Biochemist: A tyrosine sits among the aromatic residues on the strands of our target, a GLPGLI family protein from Flavobacterium. How does a 66-residue minibinder meet it?

The target sequence is MKLLTYLFCLFALQTLYSQQVYKFDCEVIYQFYYKHKNLRDTRSYLVNSKDNSYYALKIPVGKRKYRIKLMDYNGLVANQVFKKEELEKQSVLIALFNANSYINPHKYQINNYDFQKQSDTLVDGKLFKKIKLETTNEELKKNKNIGHNLYIVDQSFNFLPTFDFATAYEIWKARKNFPNGLLTQFYMYNSKNEVVHELQFKEIVYRDFKISYFNYTPQKP

The starting binder is MRFIYGDDDFDRISKAVLKDGKAYVYADFGVIIFNVFDEEDAVRKVKDYYMLDDEDVELLREMLRQ

Structure prediction before any mutation:
């Protein structure tokens, strides 16, 4: 009885505290447009070129401060402000209370959307891949409120495609039907063929960086 | 059904529920569950995450009070 209780407590302690580490190898800087807010600004993505299951946004907020928004498609989002000097170090820690659960319903949406290869596009003498994301569901097509996304990809980069849209990530994960490379342009269109969200590549900065998070999960009986 | 961000927007919040120290925010890209102390903390965290303006915040308050 005492030995079994002791072994259970040791096992429970081993499962109570773990550190999640998110590694990034580059920062990709875009010109960003968001129609709803009529906002044009610079948007930075912290990316792991070898693991597109997560990314982070780096957003300026006030003087010498940045908001880090981490998206982990495996069930976590986090949102924390850091001083510029903290982000110049090799790693930062996200506080437990700034991490939140994310429930991704989009695994079922992979039956309603797919990537469609388009004719390549010529940009400044380079040939880029053009990919459209649109619905494949006939009932959704009858709903005239459905738009589509357009992706322009430079395959000269040996990068997994990073998606900031969960449906796109899940389709890629299931089908692998999207080219590896750097996203140079992104357009989201509404049902009236108006651009509502846009990214235009500006710059890439290669830099190793880590975000750590302590994952506390109580042992369940 | 009322939305925050409207039909032309990137991610639309359709529902928000405050219950037992949690704010459940249902949006097109998924459900986020915020740990919160009270309604004001919920508003602050959701506003901050979705970058809501004052008009959106007032609609969010209405949703949380249902």
């Amino acid at each position: 009885m005492k030995l079994l209780t002791y072994l259970f407590c040791l096992f429970a302690l081993q499962t109570l505290y773990s550190q999640q580490v998110y590694k990034f190898d580059c920062e990709v800087i875009y010109q960003f447009y968001y129609k709803h807010k009529n906002l044009r600004d610079t948007r930075s993505y912290l990316v792991n070129s070898k693991d597109n299951s997560y990314y982070a946004l780096k957003i300026p907020v006030g003087k010498r401060k940045y908001r880090i928004k981490l998206m982990d498609y495996n069930g976590l989002v986090a949102n924390q402000v850091f001083k510029k000097e903290e982000l110049e170090k090799q790693s930062v820690l996200i506080a437990l209370f700034n991490a939140n659960s994310y429930i991704n319903p989009h695994k079922y949406q992979i039956n309603n959307y797919d990537f469609q290869k388009q004719s390549d596009t010529l940009v400044d003498g380079k040939l880029f891949k053009k990919i459209k994301l649109e619905t494949t569901n006939e009932e959704l097509k009858k709903n005239k409120n459905i738009g589509h996304n357009l992706y322009i990809v430079d395959q000269s980069f040996n990068f997994l495609p990073t998606f900031d849209f969960a449906t796109a990530y899940e389709i890629w994960k299931a089908r692998k039907n999207f080219p590896n490379g750097l996203l140079t342009q992104f357009y989201m269109y509404n049902s009236k063929n108006e651009v509502v969200h846009e990214l235009q590549f500006k710059e890439i900065v290669y830099r190793d960086f880590k975000i750590s998070y302590f994952n506390y999960t109580p042992q369940k009986p | 059904m009322r939305f925050i961000y409207g039909d032309d927007d990137f991610d639309r919040i359709s529902k928000a529920v405050l219950k037992d120290g949690k704010a459940y925010v249902y949006a097109d890209f998924g459900v986020i569950i915020f740990n919160v102390f009270d309604e004001e903390d919920a508003v602050r965290k959701v506003k901050d995450y979705y970058m809501l303006d004052d008009e959106d915040v007032e609609l969010l308050r209405e949703m949380l009070r249902q």

Structural biologist: Every structure and binding effect we discuss is computed rather than measured. Binder Tyr5 and Phe10 lie against that residue, target Tyr34. The binder's third strand pairs with target Ser101 and Ile103, while its first helix meets target Arg67, Lys69 and Asn79.

Biochemist: Call the best design at each point the parent sequence. What does binder Phe29 to Tyr do?

Structural biologist: This loop residue touches target Phe165 and hydrogen-bonds through its backbone to Tyr102. Predicted affinity is about the same. Tyrosine keeps both contacts and also reaches target Asp164, but is not carried forward.

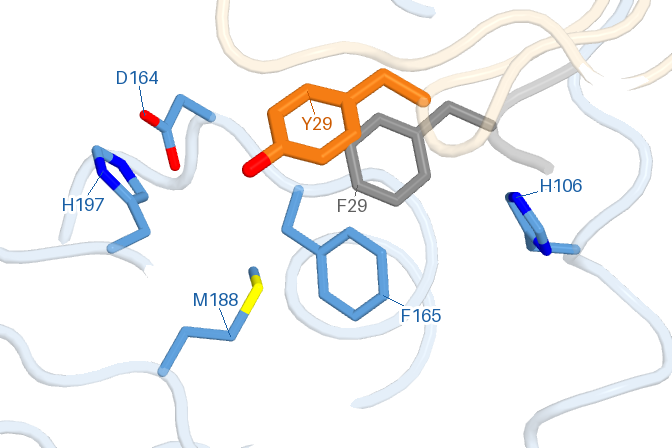
Binder Phe29 to Tyr, old side chain gray and new orange, with target residues including Asp164 and Phe165 in blue. These views use one predicted model apiece and draw its polar contacts as dashes; only those that persist from model to model count as bonds in the text.

Biochemist: And binder Phe10 to Thr?

Structural biologist: From its loop, Phe10 contacts target Tyr34, Met188 and His197. The modelled interaction hardly changes, so the parent sequence stays. Threonine loses only Met188, suggesting that contact is dispensable here.

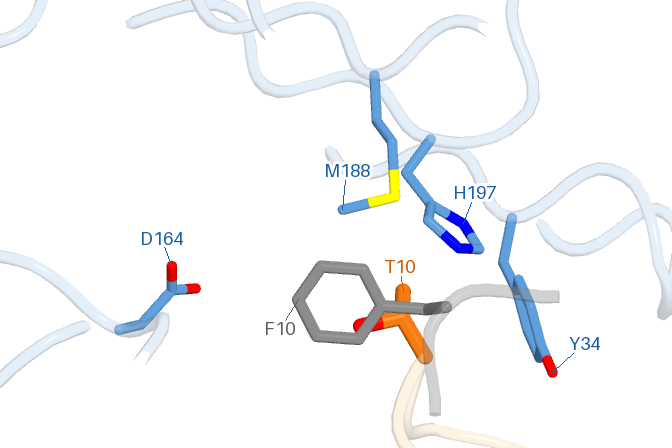
Binder Phe10 to Thr beside target Tyr34, Met188 and His197.

Biochemist: What about binder Phe10 to Tyr with Val31 to Ile?

Structural biologist: Phe10 has those same three partners, and Val31 pairs backbones with target Ile103. Predicted affinity is higher, and this candidate becomes the parent sequence. Tyr10 hydrogen-bonds to target Asp164 and His197, while Ile31 keeps the strand pairing. Either replacement could be responsible.

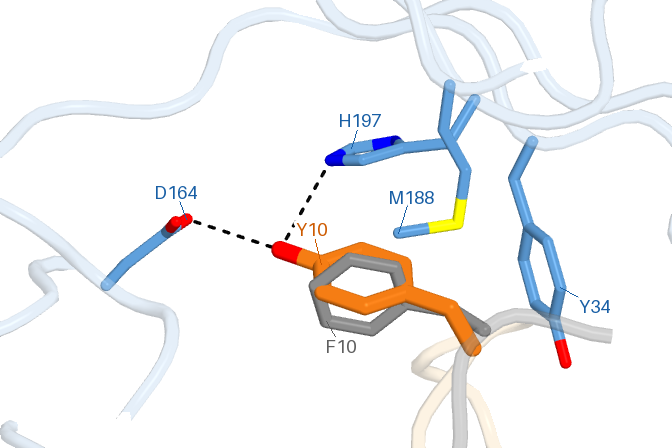
Binder Phe10 to Tyr near target Asp164, Met188 and His197.

Biochemist: Suppose we combine binder Gly6 to Ser with Tyr10 to Phe?

Structural biologist: Gly6's loop backbone bonds to target Tyr34, and Tyr10 to target Asp164 and His197. Predicted affinity holds level, and neither replacement is kept. Serine only grazes target Tyr34 and Lys37; phenylalanine trades the tyrosine's bonds for contact with Tyr34. The hydroxyl may therefore be optional.

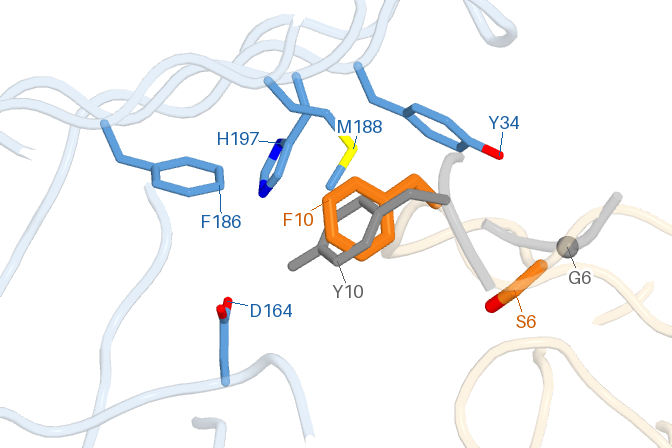
Binder Tyr10 to Phe and Gly6 to Ser, with target Tyr34, Asp164 and His197.

Biochemist: How does binder Ile33 to Val fare?

Structural biologist: Ile33, in the third strand, pairs with target Ser101 and leans on Ile103. The modelled interaction is similar, so isoleucine stays. Valine drops the Ile103 contact but retains the backbone bond, which probably matters more.

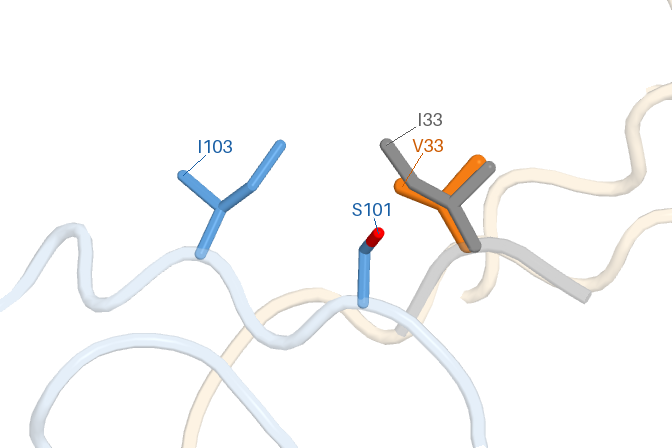
Binder Ile33 to Val beside target Ser101 and Ile103.

Biochemist: And binder Asp48 to Lys, in the first helix?

Structural biologist: Asp48 forms a salt bridge with target Arg67 and a hydrogen bond with Asn79. The modelled interaction gets weaker. Lysine makes only a backbone bond to Asn79, and its positive charge probably sits poorly beside the arginine.

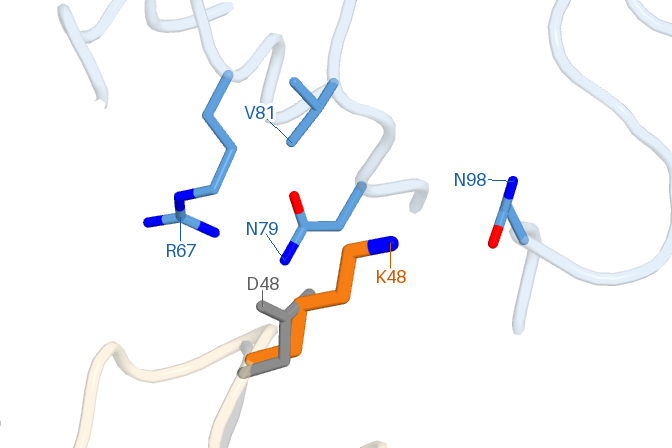
Binder Asp48 to Lys near target Arg67 and Asn79.

Biochemist: What about binder Ile33 to Lys?

Structural biologist: Isoleucine contacts target Ser101 and Ile103. Predicted affinity barely moves, and the parent sequence stands. Lysine pairs with and rests against Ser101, while binder Asp8 gains contact with target Leu39. Backbone pairing apparently tolerates quite different side chains here.

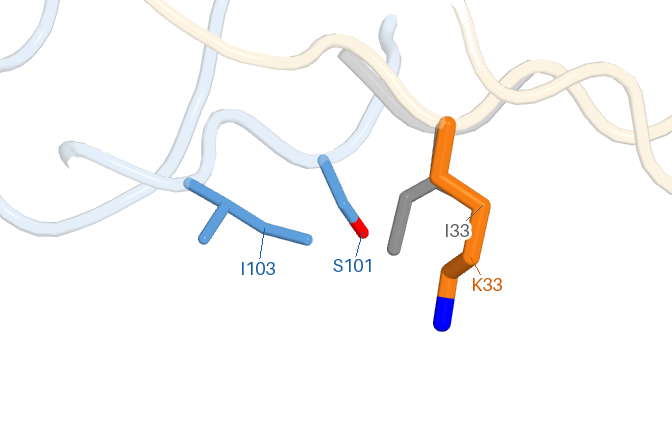
Binder Ile33 to Lys with target Ser101 and Ile103.

Biochemist: And its neighbour, binder Phe34 to Tyr?

Structural biologist: Phe34 lies against target Asn100. Predicted affinity is lower. This candidate cannot be placed reliably on the target, so contacts offer no explanation.

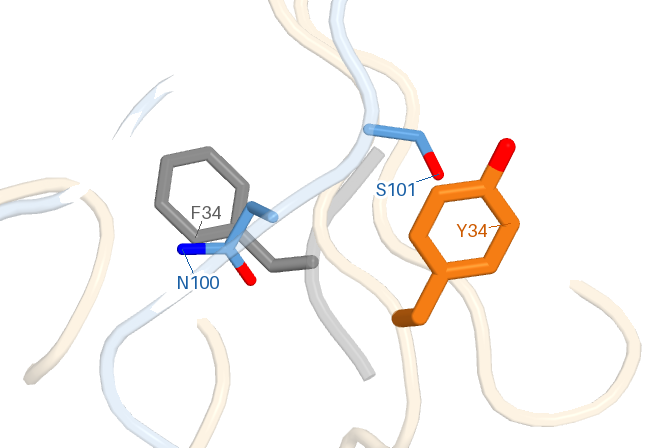
Binder Phe34 to Tyr, overlaid on the parent sequence's pose, with target Asn100 and Ser101.

Biochemist: What happens with binder Asp9 to Trp?

Structural biologist: This loop aspartate touches target Tyr34 and His36. The modelled interaction is essentially unchanged, and Asp9 remains. Tryptophan meets target Leu57 and Lys69 instead, perhaps an even exchange.

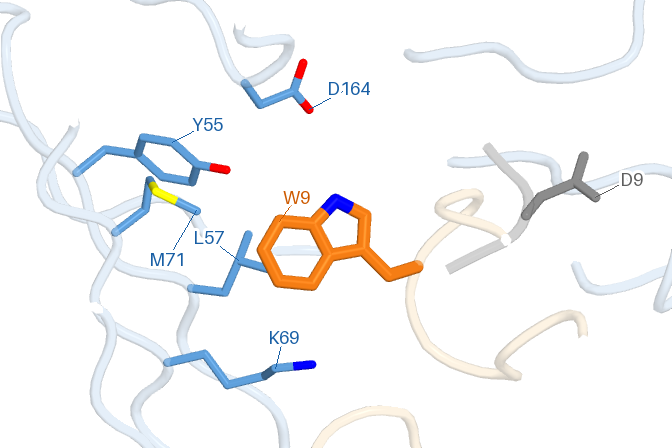
Binder Asp9 to Trp, the old binder overlaid on the new pose, with target Leu57 and Lys69.

Biochemist: And binder Ile32 to Met?

Structural biologist: Ile32 extends from the third strand to target Val77. The replacement lowers predicted affinity, although methionine touches target Met71 and Tyr102 as well. Possibly the branched, less flexible isoleucine supports the strand better.

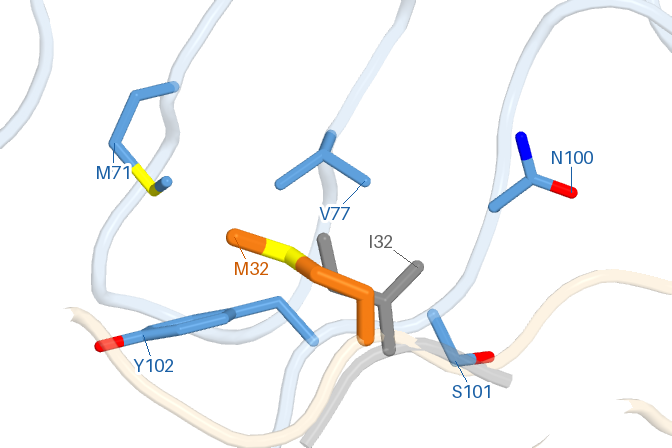
Binder Ile32 to Met among target Met71, Val77 and Tyr102.

Biochemist: How about binder Ile33 to Thr with Asp48 to Trp?

Structural biologist: Ile33 meets target Ser101 and Ile103; Asp48 bonds to target Arg67 and Asn79. Together the replacements weaken the modelled interaction. Threonine keeps the strand pairing, and tryptophan spreads over target Arg67, Asn79, Gln80 and Val81. Losing the salt bridge is a plausible cause, as with lysine, though threonine may contribute.

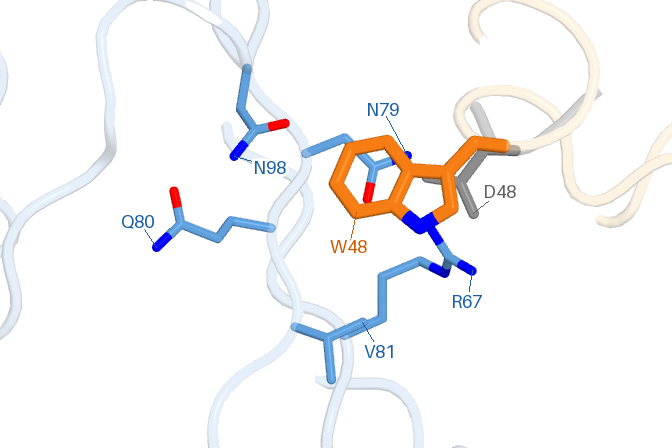
Binder Asp48 to Trp beside target Arg67, Asn79, Gln80 and Val81.

Biochemist: And binder Asp9 to His with Ile32 to Ala?

Structural biologist: Asp9 touches target Tyr34 and His36, and Ile32 target Val77. Predicted affinity falls. Histidine moves to target Leu57, alanine only brushes Ser101, and binder Tyr10 loses its bond to target Asp164. The missing Val77 packing may matter, but the effects are not separated.

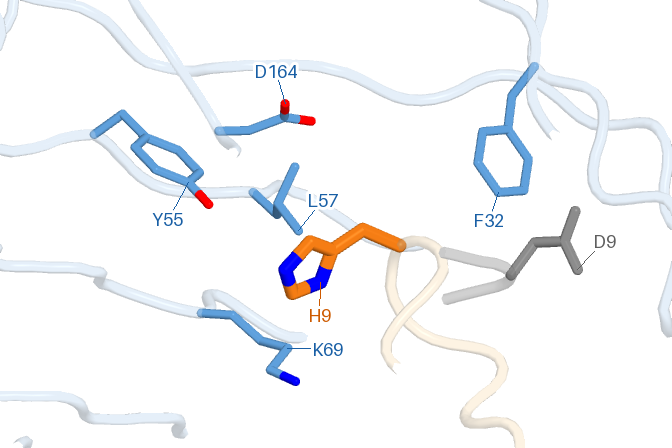
Binder Asp9 to His, the old binder overlaid on the new pose, with target Leu57 and Asp164.

Biochemist: What does binder Phe29 to Asn do?

Structural biologist: Phe29 rests on target Phe165, its backbone bonded to Tyr102. The modelled interaction gets much stronger, making this the parent sequence. Asparagine keeps those contacts and hydrogen-bonds to the backbone of target Asp164 and Ala166. Its short amide probably suits backbone groups that neither aromatic residue bonds to. Elsewhere, binder Asp11 gains a salt bridge with target Lys69.

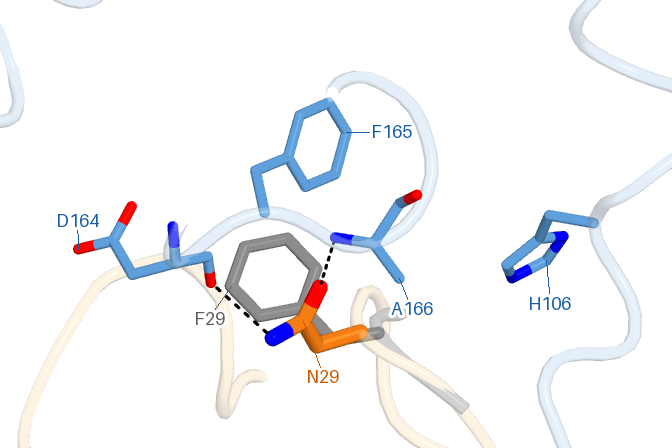
Binder Phe29 to Asn near target Asp164, Phe165 and Ala166.

Biochemist: And binder Ile31 to Phe?

Structural biologist: Ile31 pairs with target Ile103 and touches Pro105. Predicted affinity drops. The pairing survives, but the ring lies on Ile103 instead of Pro105, and binder Asp48 loses its salt bridge and hydrogen bond. The extra bulk may disturb how the binder sits.

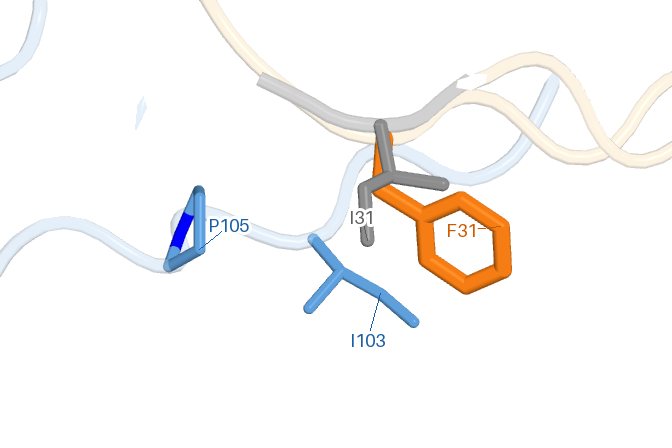
Binder Ile31 to Phe beside target Ile103 and Pro105.

Biochemist: What about binder Gly6 to Gln with Ile31 to Tyr?

Structural biologist: Gly6 now skims target Tyr34 and Lys37, while Ile31 meets target Ile103 and Pro105. The modelled interaction gets far weaker. Tyrosine keeps both contacts and glutamine scarcely reaches target Asn145, but the binder shifts, breaking its Asp7 salt bridge with target Arg43. A ring at 31 again looks unsuitable, though losing glycine's flexibility could also count.

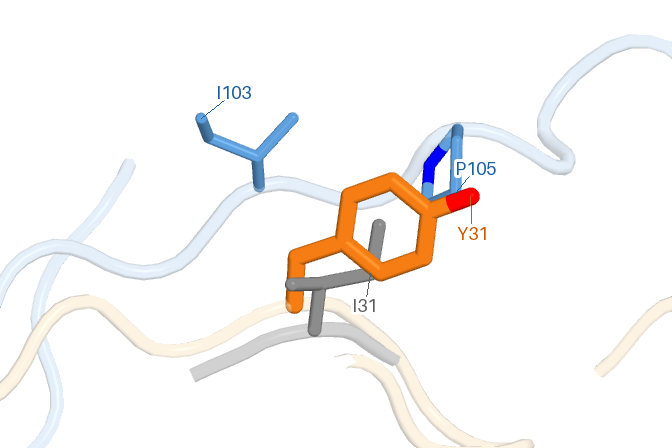
Binder Ile31 to Tyr with target Ile103 and Pro105.

Biochemist: And binder Tyr5 to Arg with Tyr10 to Phe?

Structural biologist: Loop residue Tyr5 lies on target His36 and bonds through its backbone to Lys37; Tyr10 touches target Asp164, Phe165, Met188 and His197. This candidate has lower predicted affinity. Arginine hardly meets His36, phenylalanine retains only Phe165 and Met188, and salt bridges to target Arg43 disappear. Since an earlier candidate tolerates Phe10, arginine is the likelier cause.

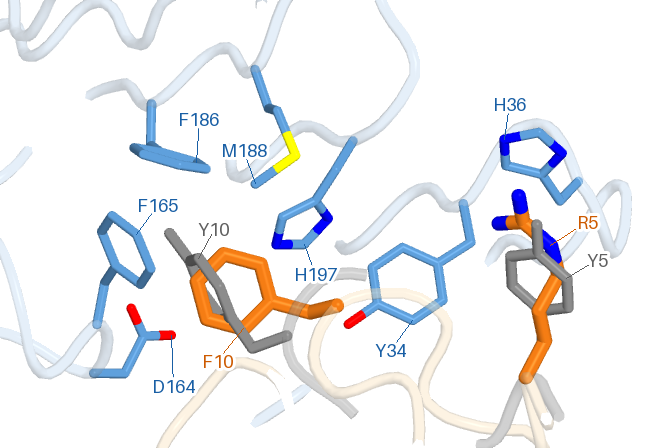
Binder Tyr10 to Phe and Tyr5 to Arg, with target His36, Phe165 and Met188.

Biochemist: How does binder Asp9 to Pro fare?

Structural biologist: Asp9 now contacts target Tyr34 and Met188. Predicted affinity is higher, and proline joins the parent sequence. It nestles among target Phe32, Tyr34, Met188 and His197. A compact nonpolar ring probably suits this largely aromatic patch and steadies the loop, outweighing the loss of binder Asp7's salt bridge.

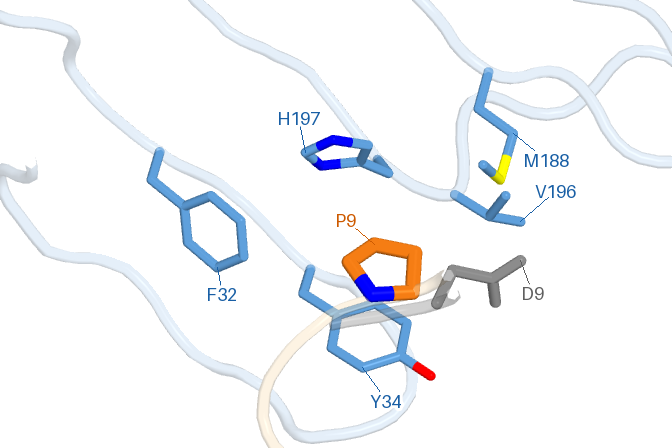
Binder Asp9 to Pro among target Phe32, Tyr34, Met188 and His197.

Biochemist: And binder Asp8 to Pro with Tyr10 to Trp?

Structural biologist: Asp8 lightly contacts target Tyr34, Arg43 and Leu57; Tyr10 rests on target Asp164, Phe165 and Met188. The modelled interaction weakens. Pro8 takes over much of Pro9's patch, and tryptophan moves to target Met71, Val77 and Tyr102. The loop apparently slips into a less favorable register.

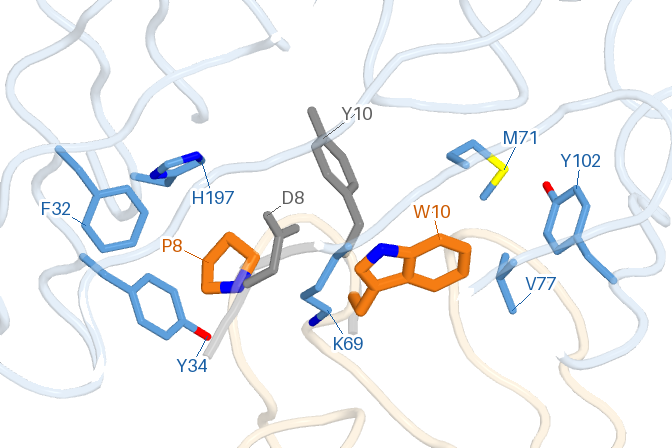
Binder Tyr10 to Trp and Asp8 to Pro, with target Phe32, Tyr34, Met71 and Val77.

Biochemist: Which candidate ranks highest overall?

Structural biologist: The one combining Asp9 to Pro, Phe10 to Tyr, Phe29 to Asn and Val31 to Ile. Its predicted affinity is far higher than the starting binder's, and its interface is confidently modelled.

Its sequence is MRFIYGDDPYDRISKAVLKDGKAYVYADNGIIIFNVFDEEDAVRKVKDYYMLDDEDVELLREMLRQ

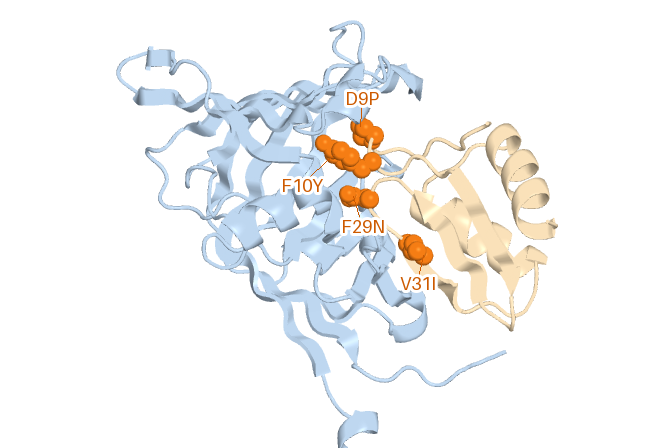
The whole final complex, target pale blue and binder pale orange, with side chains differing from the start as orange spheres.

Biochemist: So what does this target want from a binder?

Structural biologist: The predictions favor a small amide at binder position 29, bonding to the target backbone, and proline at 9 against the patch around target Tyr34. They favor a strand paired with target Ser101 and Ile103, carrying isoleucines at 31 and 32 and phenylalanine at 34, while 33 is more tolerant. Binder Asp48 should face target Arg67, and Tyr5 and Tyr10 seem worth keeping, on less direct evidence. They disfavor aromatic rings at binder position 31, methionine at 32, tyrosine at 34, losing the negative charge at 48, and loop changes that displace Pro9.